# Fitting a minibinder to an alphaproteobacterial glycosyltransferase

This site on a glycosyltransferase from Alphaproteobacteria poses a problem of mixed chemistry. Arginines lie among nonpolar side chains, so a binder must cover greasy surface without stranding charges away from water or a partner.

Target sequence: MRCARHLIIFARRPRLGSGKRRLARDIGAIEALRFQRVMLVRLLRRLGGDPRWTTWLGITPDRSGPWPRGIATLPQGGGDLGQRMARVARHMPPGPVVIIGSDIPDIAASDIAAAFRALGSKSAVFGPARDGGYWLVGLRRRPRFIDPFANVRWSSEHALADTLANLAGKEVAMLRTLSDIDDGEAWRVNGRREASYACSHV

Starting binder, 72 residues: MDDDEEYDPGGDALKNDKEIKKFIKVMFGFFGMTPDPDEIKELVPKIRRFQEQGFSDSEIEEKLDEIVDKLQ

A model of the two together, with the target as the first chain:
């Protein structure tokens, strides 16, 4: 394969007491854990075997594990989300990089393909989240890596706008808007069906 | 992409056999595995023994992750 395209899936190790606190409050800790693990596993299967890119799992904590086999892992390192994304994007082999979160059930292979197509000519691409953040960021990294993540207000409605401000003067593409599953209501509307991978495996 | 936080699950996530069996299935599923009935029957009392020894739910999770990983 001549692929020089790098997909990085950012994931915190799904554990009791880690992530999706509002969801866990609403549906219980084991169901929230199940949902997090199912979403990640389904995403890895959907995207990780696609020959149009090389898939990497960007993990936190750095020494966390064990993780599902069959996917290359790399540590996010310390710092805020921007520092972690910049670190993994800077250290990829040559070629464009796309980073996605692991908790958005609707991400499809066609979304990733569209992101890489945009990076053929655009400096960056974003998949906006409804909450003012983004579920995807891609960087062309040519002629050089440009770090757009400095001074971003993470965990706020301003995250996308702040990141875009760091890319002033650069051409940027926007993909479709998606939402994550973060509480019991969103789980009931969108996430319950997605979290049933155990039945799909039988 | 949020930077999710740690939370305390309250120490009662594994409060009965139903929740313990559900948990075992979650732990196997992460590695693409489905536990058979004999594996569940073996692991339920092992988890209860960990509880009797005073391990937290998070510590039991870690122990079970190691056990299931070795089965891969």
């Amino acid at each position: 394969m001549r692929c020089a395209r790098h997909l990085i899936i950012f994931a915190r190790r799904p554990r009791l007491g880690s992530g999706k606190r509002r969801l866990a409050r609403d549906i219980g800790a084991i169901e929230a854990l199940r949902f997090q693990r199912v979403m990640l596993v389904r995403l890895l299967r959907r995207l990780g075997g696609d020959p149009r890119w090389t898939t990497w799992l960007g993990i936190t904590p750095d020494r966390s594990g064990p993780w599902p086999r069959g996917i290359a892992t790399l540590p996010q390192g310390g710092g805020d989300l921007g520092q972690r994304m910049a670190r993994v994007a800077r250290h990829m082999p040559p070629g464009p990089v796309v980073i996605i979160g692991s908790d958005i059930p609707d991400i499809a292979a066609s979304d990733i393909a569209a992101a890489f197509r945009a990076l053929g000519s655009k400096s960056a691409v974003f998949g906006p989240a409804r909450d003012g953040g983004y579920w995807l960021v891609g960087l062309r990294r040519r002629p050089r890596f440009i770090d757009p993540f400095a001074n971003v207000r993470w965990s706020s409605e301003h995250a996308l706008a702040d990141t875009l401000a760091n890319l002033a003067g650069k051409e940027v593409a926007m993909l479709r808007t998606l939402s994550d599953i973060d509480d019991g209501e969103a789980w009931r509307v969108n996430g319950r069906r997605e979290a049933s991978y155990a039945c799909s495996h039988v | 992409m949020d930077d999710d936080e740690e939370y305390d699950p309250g120490g009662d996530a594994l409060k009965n056999d139903k929740e313990i069996k559900k948990f075992i299935k979650v732990m196997f599923g992460f590695f693409g595995m489905t536990p058979d009935p004999d594996e569940i029957k073996e692991l339920v009392p092992k988890i209860r023994r960990f509880q009797e020894q005073g391990f937290s739910d998070s510590e039991i999770e870690e122990k079970l992750d190691e056990i299931v990983d070795k089965l891969q």

Every structure and every effect on binding described here is a computational prediction, not an experimental measurement. Each mutant was built from the best design so far, the incumbent, and its mutations were carried forward only if it displaced that design. Mutated residues are the binder's; the target's are identified as such.

## Glu19 to Leu, Lys25 to Arg, Lys41 to Glu

Glu19 grazed target Ile30, and neither lysine made steady contact. The modelled interface was about as good as before. Leu19 packed against that isoleucine, but the other two positions stayed out of contact.

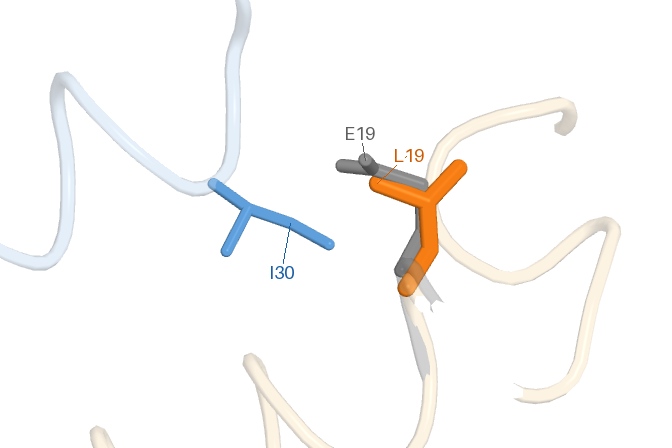
Glu19 to Leu beside target Ile30, with the old side chain gray, the new one orange and the target blue. Here and below, any dashes link polar atoms that lie close in one sampled model; only those that persist from model to model count as bonds in the text.

## Met1 to Arg, Glu5 to Arg, Gln72 to Tyr

Met1 lay against target Met85, Ile99, Ile100 and Tyr134, Glu5 paired with target Arg21, and Gln72 touched target Arg69. The calculation disfavored this mutant. Arg1 traded its nonpolar pocket for salt bridges to target Asp103, Asp131 and Asp180, Arg5 faced a like charge, and Tyr72 kept its neighbor. Lost burial and repulsion may both have contributed.

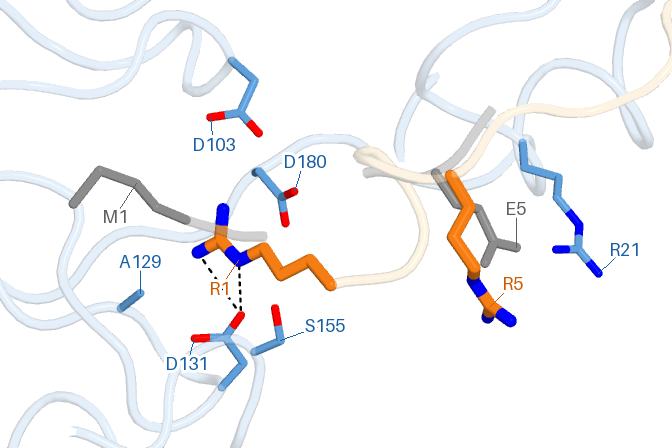
Met1 to Arg and Glu5 to Arg, with the old binder overlaid on the new pose, near target Arg21, Asp103, Asp131 and Asp180.

## Met1 to Leu, Asp57 to Glu

Met1 occupied its pocket, while Asp57 brushed target Leu16. Predicted binding hardly moved. Leu1 kept the pocket contacts and added target Gly101 and Trp135, suggesting that a similar hydrophobic side chain could substitute. Glu57 remained peripheral.

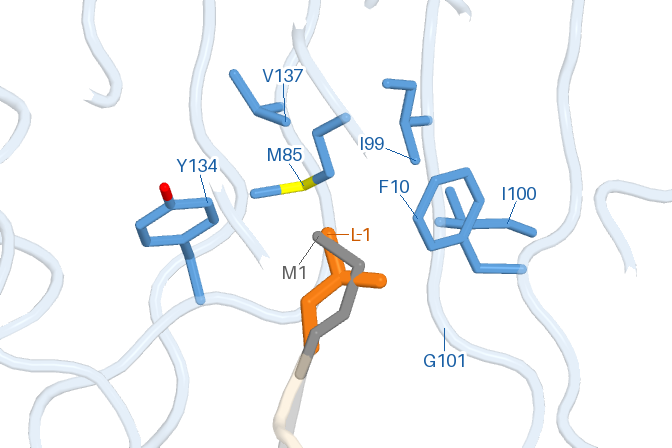
Met1 to Leu among target Met85, Ile99, Ile100 and Tyr134.

## Met1 to Ser, Glu5 to Gln, Asp65 to Tyr

Besides the Met1 pocket and the Glu5 ion pair, this mutant altered Asp65, which bridged target Arg13 and Arg37. The modelled interface deteriorated sharply. Ser1 had no steady contact, Gln5 kept only a backbone hydrogen bond, and Tyr65 replaced its salt bridges with packing and hydrogen bonding. Any of these losses could have mattered.

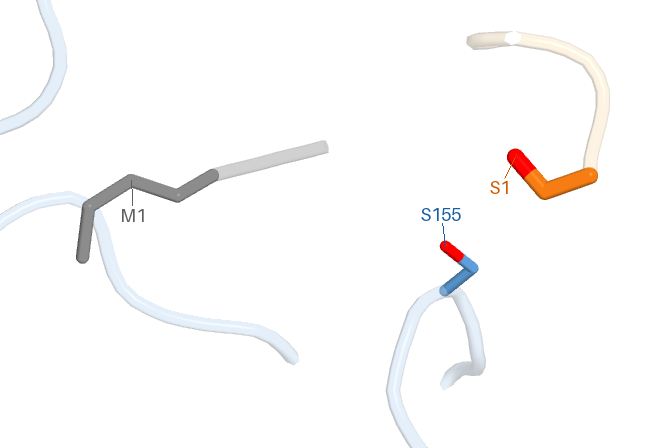
Met1 to Ser near target Ser155, with the old binder overlaid on the new pose.

## Pro9 to Leu, Lys22 to Thr, Asp69 to Gly

Pro9 skimmed target Leu16, Gly17 and Ala29, Lys22 touched target Ile30 and paired with target Glu31, and Asp69 rested on target Pro66. The calculation favored this mutant, which became the incumbent. Leu9 packed on target Leu16 and Gly17, Thr22 kept only the isoleucine contact, and Gly69 nearly lost touch. Binder Gln72 gained a hydrogen bond to the backbone of target Trp67. No single mutation could be credited.

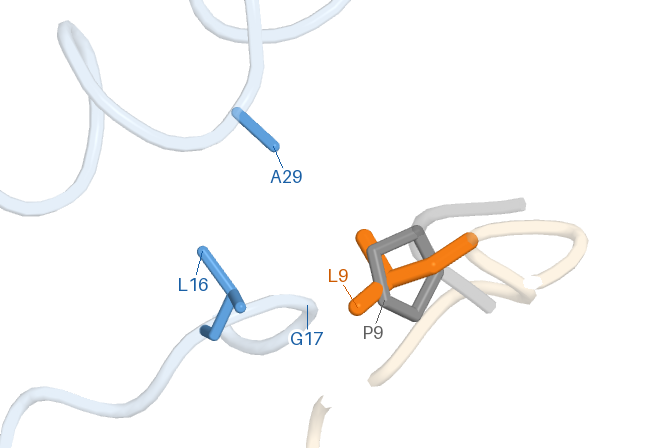
Pro9 to Leu beside target Leu16, Gly17 and Ala29.

## Asp4 to Gln, Met27 to Asp

Asp4 touched target Gly19 and Lys20 and hydrogen-bonded to the backbone of target Arg21; Met27 packed on target Arg37. The pair was predicted to diminish binding. Gln4 retained only the glycine contact, and Asp27 formed a salt bridge with target Arg37. That ion pair may not have repaid the cost of removing a carboxylate from water.

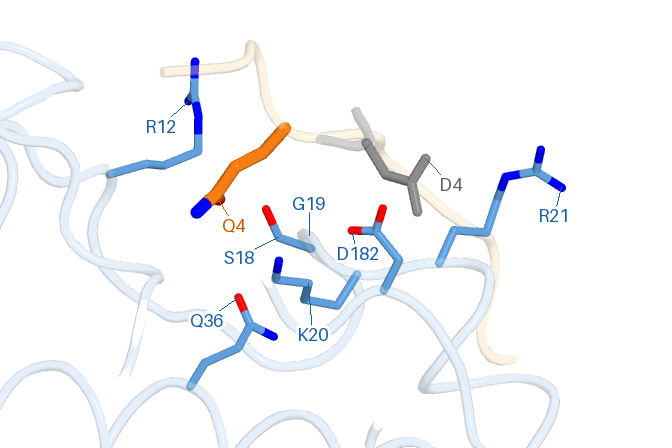
Asp4 to Gln near target Gly19, Lys20 and Arg21.

## Met1 to Gln, Asp4 to Tyr, Asp57 to Trp

Met1 now contacted target Phe10, Leu81, Ile99, Ile100 and Gly101. Asp4 lay along the target's Gly19 loop, and Asp57 was peripheral. These mutations were expected to reduce affinity. Gln1 kept only target Phe10, Tyr4 packed on target Arg12 and Gly19, and Trp57 found little to touch. A polar amide probably suited the pocket poorly.

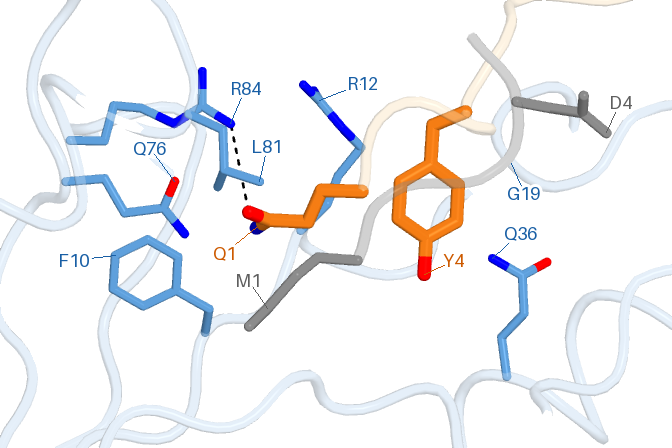
Met1 to Gln and Asp4 to Tyr near target Phe10, Arg12, Gly19 and Leu81.

## Phe30 to Tyr, Phe31 to Ile

Phe30 nestled among target Pro14, Arg37, Leu40, Val41, Trp67 and Pro68, and Phe31 lay on target Pro66 and Trp67. The calculation strongly disfavored the pair. Tyr30 kept all those neighbors, whereas Ile31 lost the tryptophan. A hydroxyl in largely nonpolar surroundings, the missing ring at 31, or both may have been responsible.

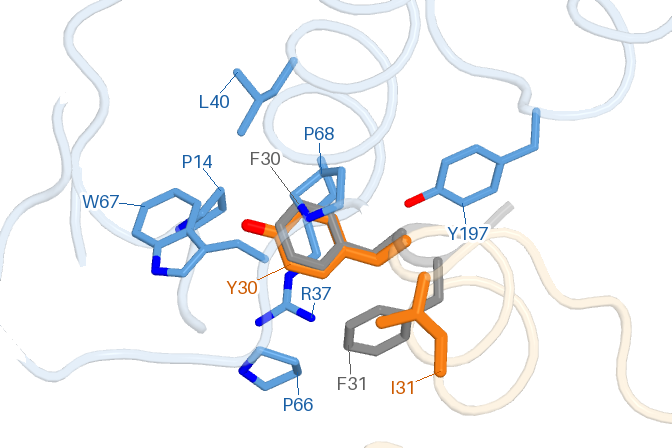
Phe30 to Tyr and Phe31 to Ile against target Leu40, Pro66, Trp67 and Pro68.

## Phe23 to Thr, Glu61 to Ala, Glu62 to Arg

Phe23 packed on target Leu33. Both glutamates paired with target Arg15, and Glu61 also with target Arg37. Expected affinity was essentially unchanged. Yet Thr23 lost its packing, Ala61 touched only target Leu16, and Arg62 faced a like charge. New salt bridges from binder Asp3 and Glu6 to target Arg12 and Arg15, respectively, perhaps compensated.

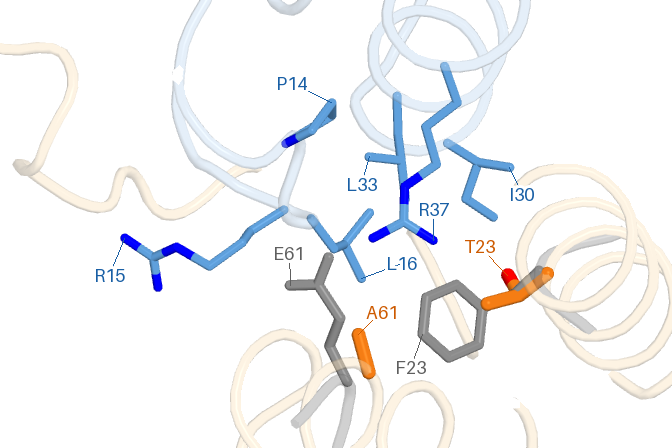
Glu61 to Ala and Phe23 to Thr near target Arg15, Leu16, Leu33 and Arg37.

## Ala13 to Ser, Phe23 to Ala, Phe30 to Trp

Ala13 touched target Leu16, Phe23 touched target Leu33, and Phe30 sat in its hollow beside target Trp67. The modelled interface deteriorated. Ser13 added target Ile30, Ala23 lost its packing, and Trp30 kept its neighbors while hydrogen-bonding to the backbone of target Pro66. The larger ring may have fitted less comfortably, though the contacts did not show this.

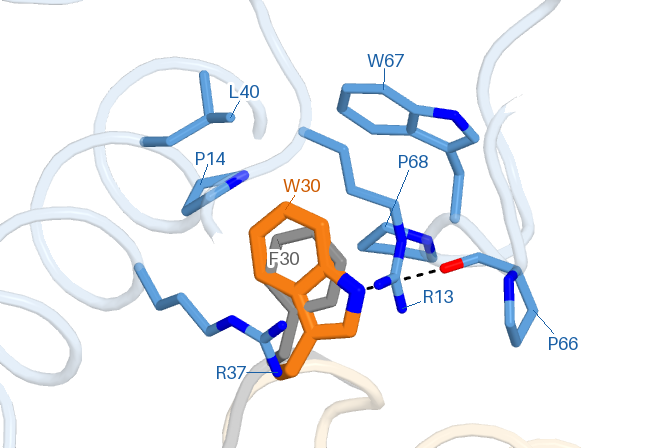
Phe30 to Trp among target Pro14, Arg37, Leu40, Pro66 and Trp67.

## Asp4 to Ser, Phe30 to Met, Glu62 to Ala

Asp4 bordered target Gly19, Phe30 filled the hollow, and Glu62 paired with target Arg15. The calculation was nearly indifferent. Ser4 shifted to target Arg12, and Ala62 lost the salt bridge. Met30 packed on target Arg13, Pro14, Arg37 and Trp67, so a flexible nonpolar chain apparently sufficed in this combination.

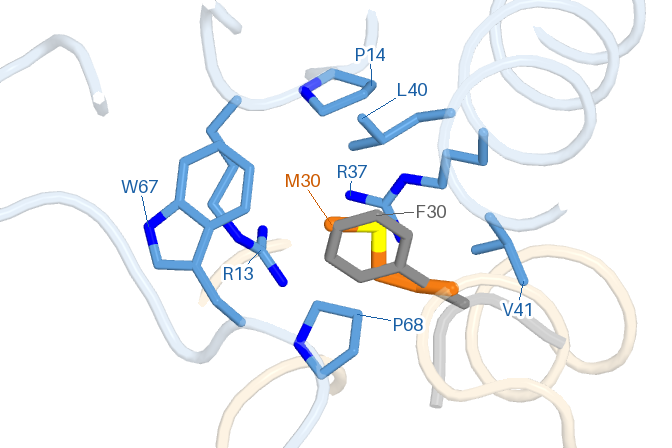
Phe30 to Met beside target Arg13, Pro14, Arg37 and Trp67.

## Met1 to Trp, Phe30 to Asp

Both original residues occupied largely nonpolar recesses, Met1 by target Ile99 and Phe30 by target Leu40. Their replacement was predicted to diminish binding greatly. Trp1 packed extensively, but Asp30 gave up the hollow, paired with target Arg13 and touched target Pro66. The vacated hollow was the likelier cause, although crowding by Trp1 could not be excluded.

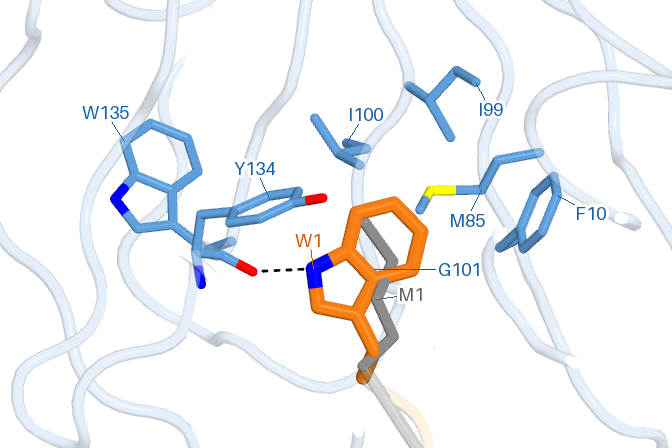
Met1 to Trp among target Phe10, Met85, Ile99, Ile100 and Trp135.

## Leu9 to Glu, Glu66 to Val

Leu9 packed on target Leu16 and Gly17, and Glu66 grazed target Pro66. The modelled interface held roughly steady. Val66 stayed marginal and Glu9 made no lasting contact, which suggested that leucine's packing alone did not explain the earlier gain.

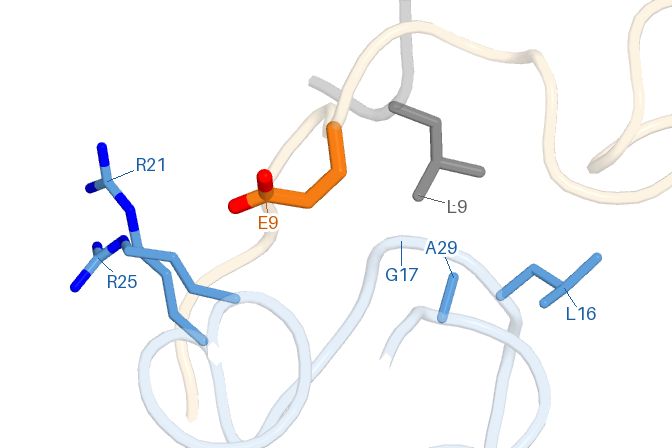
Leu9 to Glu near target Leu16, Gly17 and Ala29.

## Asp57 to Glu, Ser58 to Thr, Glu61 to Met

Asp57 was peripheral, and Ser58 hydrogen-bonded to target Arg15. Glu61 paired with target Arg15 and Arg37 and accepted a hydrogen bond from the backbone of target Leu16. A large reduction in affinity was expected. Glu57 stayed marginal, Thr58 lost its hydrogen bonds, and Met61 kept only packing. The Ala61 mutant had shed the same polar contacts harmlessly, so their loss was an incomplete explanation; added bulk may have mattered.

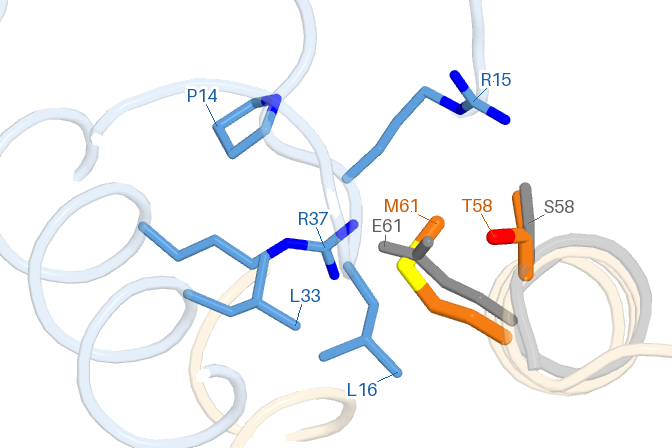
Glu61 to Met and Ser58 to Thr near target Arg15, Leu16 and Arg37.

## Glu19 to Asp, Glu61 to Asp, Gln72 to Asn

Glu19 touched target Ile30, Glu61 spanned two target arginines, and Gln72 hydrogen-bonded to the backbone of target Trp67 and Arg69. Shortening all three was disfavored by the calculation. Asp19 kept its contact, Asp61 retained only one of its salt bridges, to target Arg37, and Asn72 lost its bonds to the target backbone. Reduced reach was a plausible cause, although position 61 had tolerated alanine.

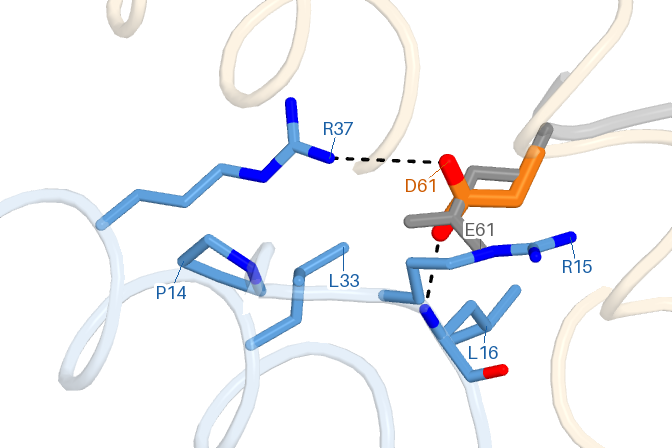
Glu61 to Asp near target Arg15, Leu16 and Arg37.

## Asp3 to Ala, Tyr7 to Phe

Asp3 had no steady partner, while Tyr7 packed on target Gly17, Ser18, Arg21 and Ala24. Little change in binding was predicted. Ala3 remained free and Phe7 preserved every contact, so the hydroxyl appeared dispensable.

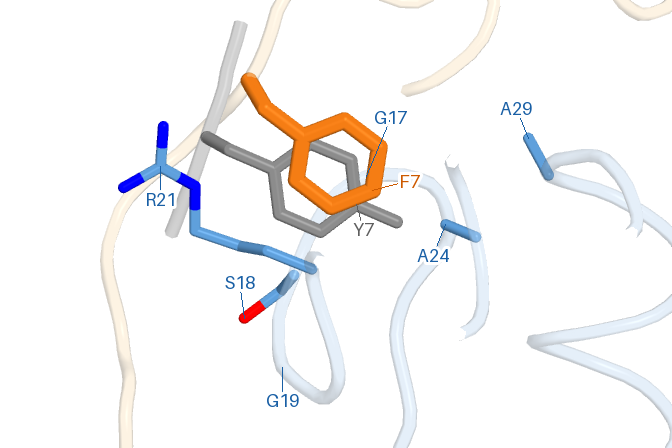
Tyr7 to Phe against target Gly17, Ser18, Arg21 and Ala24.

## Phe31 to Tyr, Pro45 to Ala

Phe31 lay on target Pro66 and Trp67; Pro45 made no steady contact. The pair was predicted to boost binding and became the incumbent. Tyr31 kept the ring packing and added hydrogen bonds to target Arg13 and the backbone of target Pro66. These probably helped, although Ala45, still out of contact, could have acted through its helix.

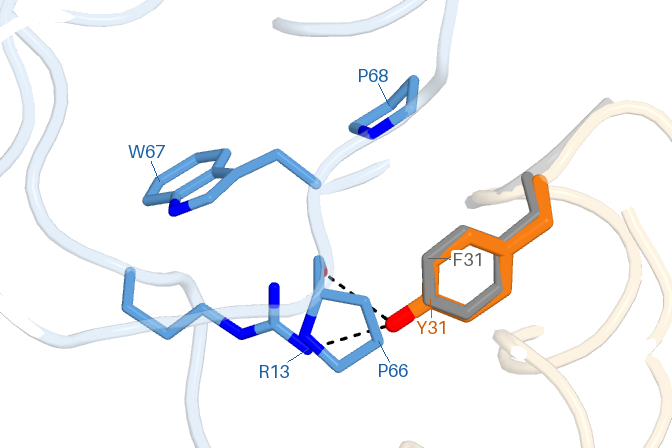
Phe31 to Tyr beside target Arg13, Pro66 and Trp67.

## What the target wants from a binder

The best design carried Pro9 to Leu, Lys22 to Thr, Phe31 to Tyr, Pro45 to Ala and Asp69 to Gly. Its interface was confidently modelled and was favored over the starting one.

Final binder: MDDDEEYDLGGDALKNDKEIKTFIKVMFGFYGMTPDPDEIKELVAKIRRFQEQGFSDSEIEEKLDEIVGKLQ

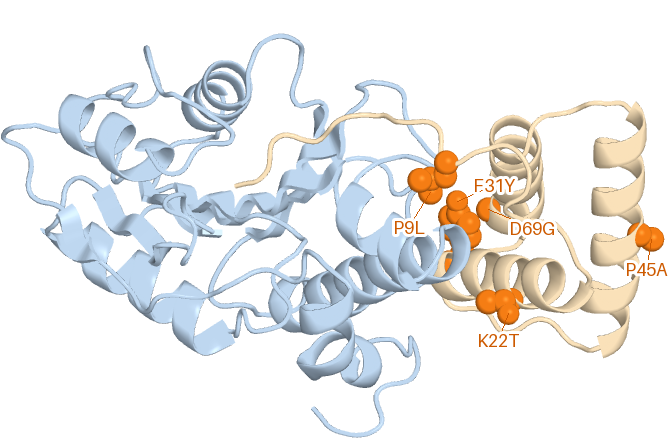
The final complex, with the target pale blue, the binder pale orange and the side chains that differ from the start as orange spheres.

The predictions favored two nonpolar anchors: Met or Leu at binder position 1, by target Ile99 and Ile100, and Phe at 30, by target Trp67, with Met tolerated. They favored Tyr at 31, where a ring could pack while its hydroxyl found partners, and accepted either Tyr or Phe at 7.

Around the target's arginines, the preferred design kept Glu5, Ser58, Glu61, Glu62 and Asp65, although the salt bridges at 61 and 62 could be lost in some combinations. It also kept Met27 against target Arg37 and Gln72 within reach of the target backbone.

Because mutations came in groups, these assignments remain inferences. The predictions argued against polar or charged residues at either anchor, larger rings at 30, and trading nonpolar packing for a salt bridge merely because an opposite charge lay nearby.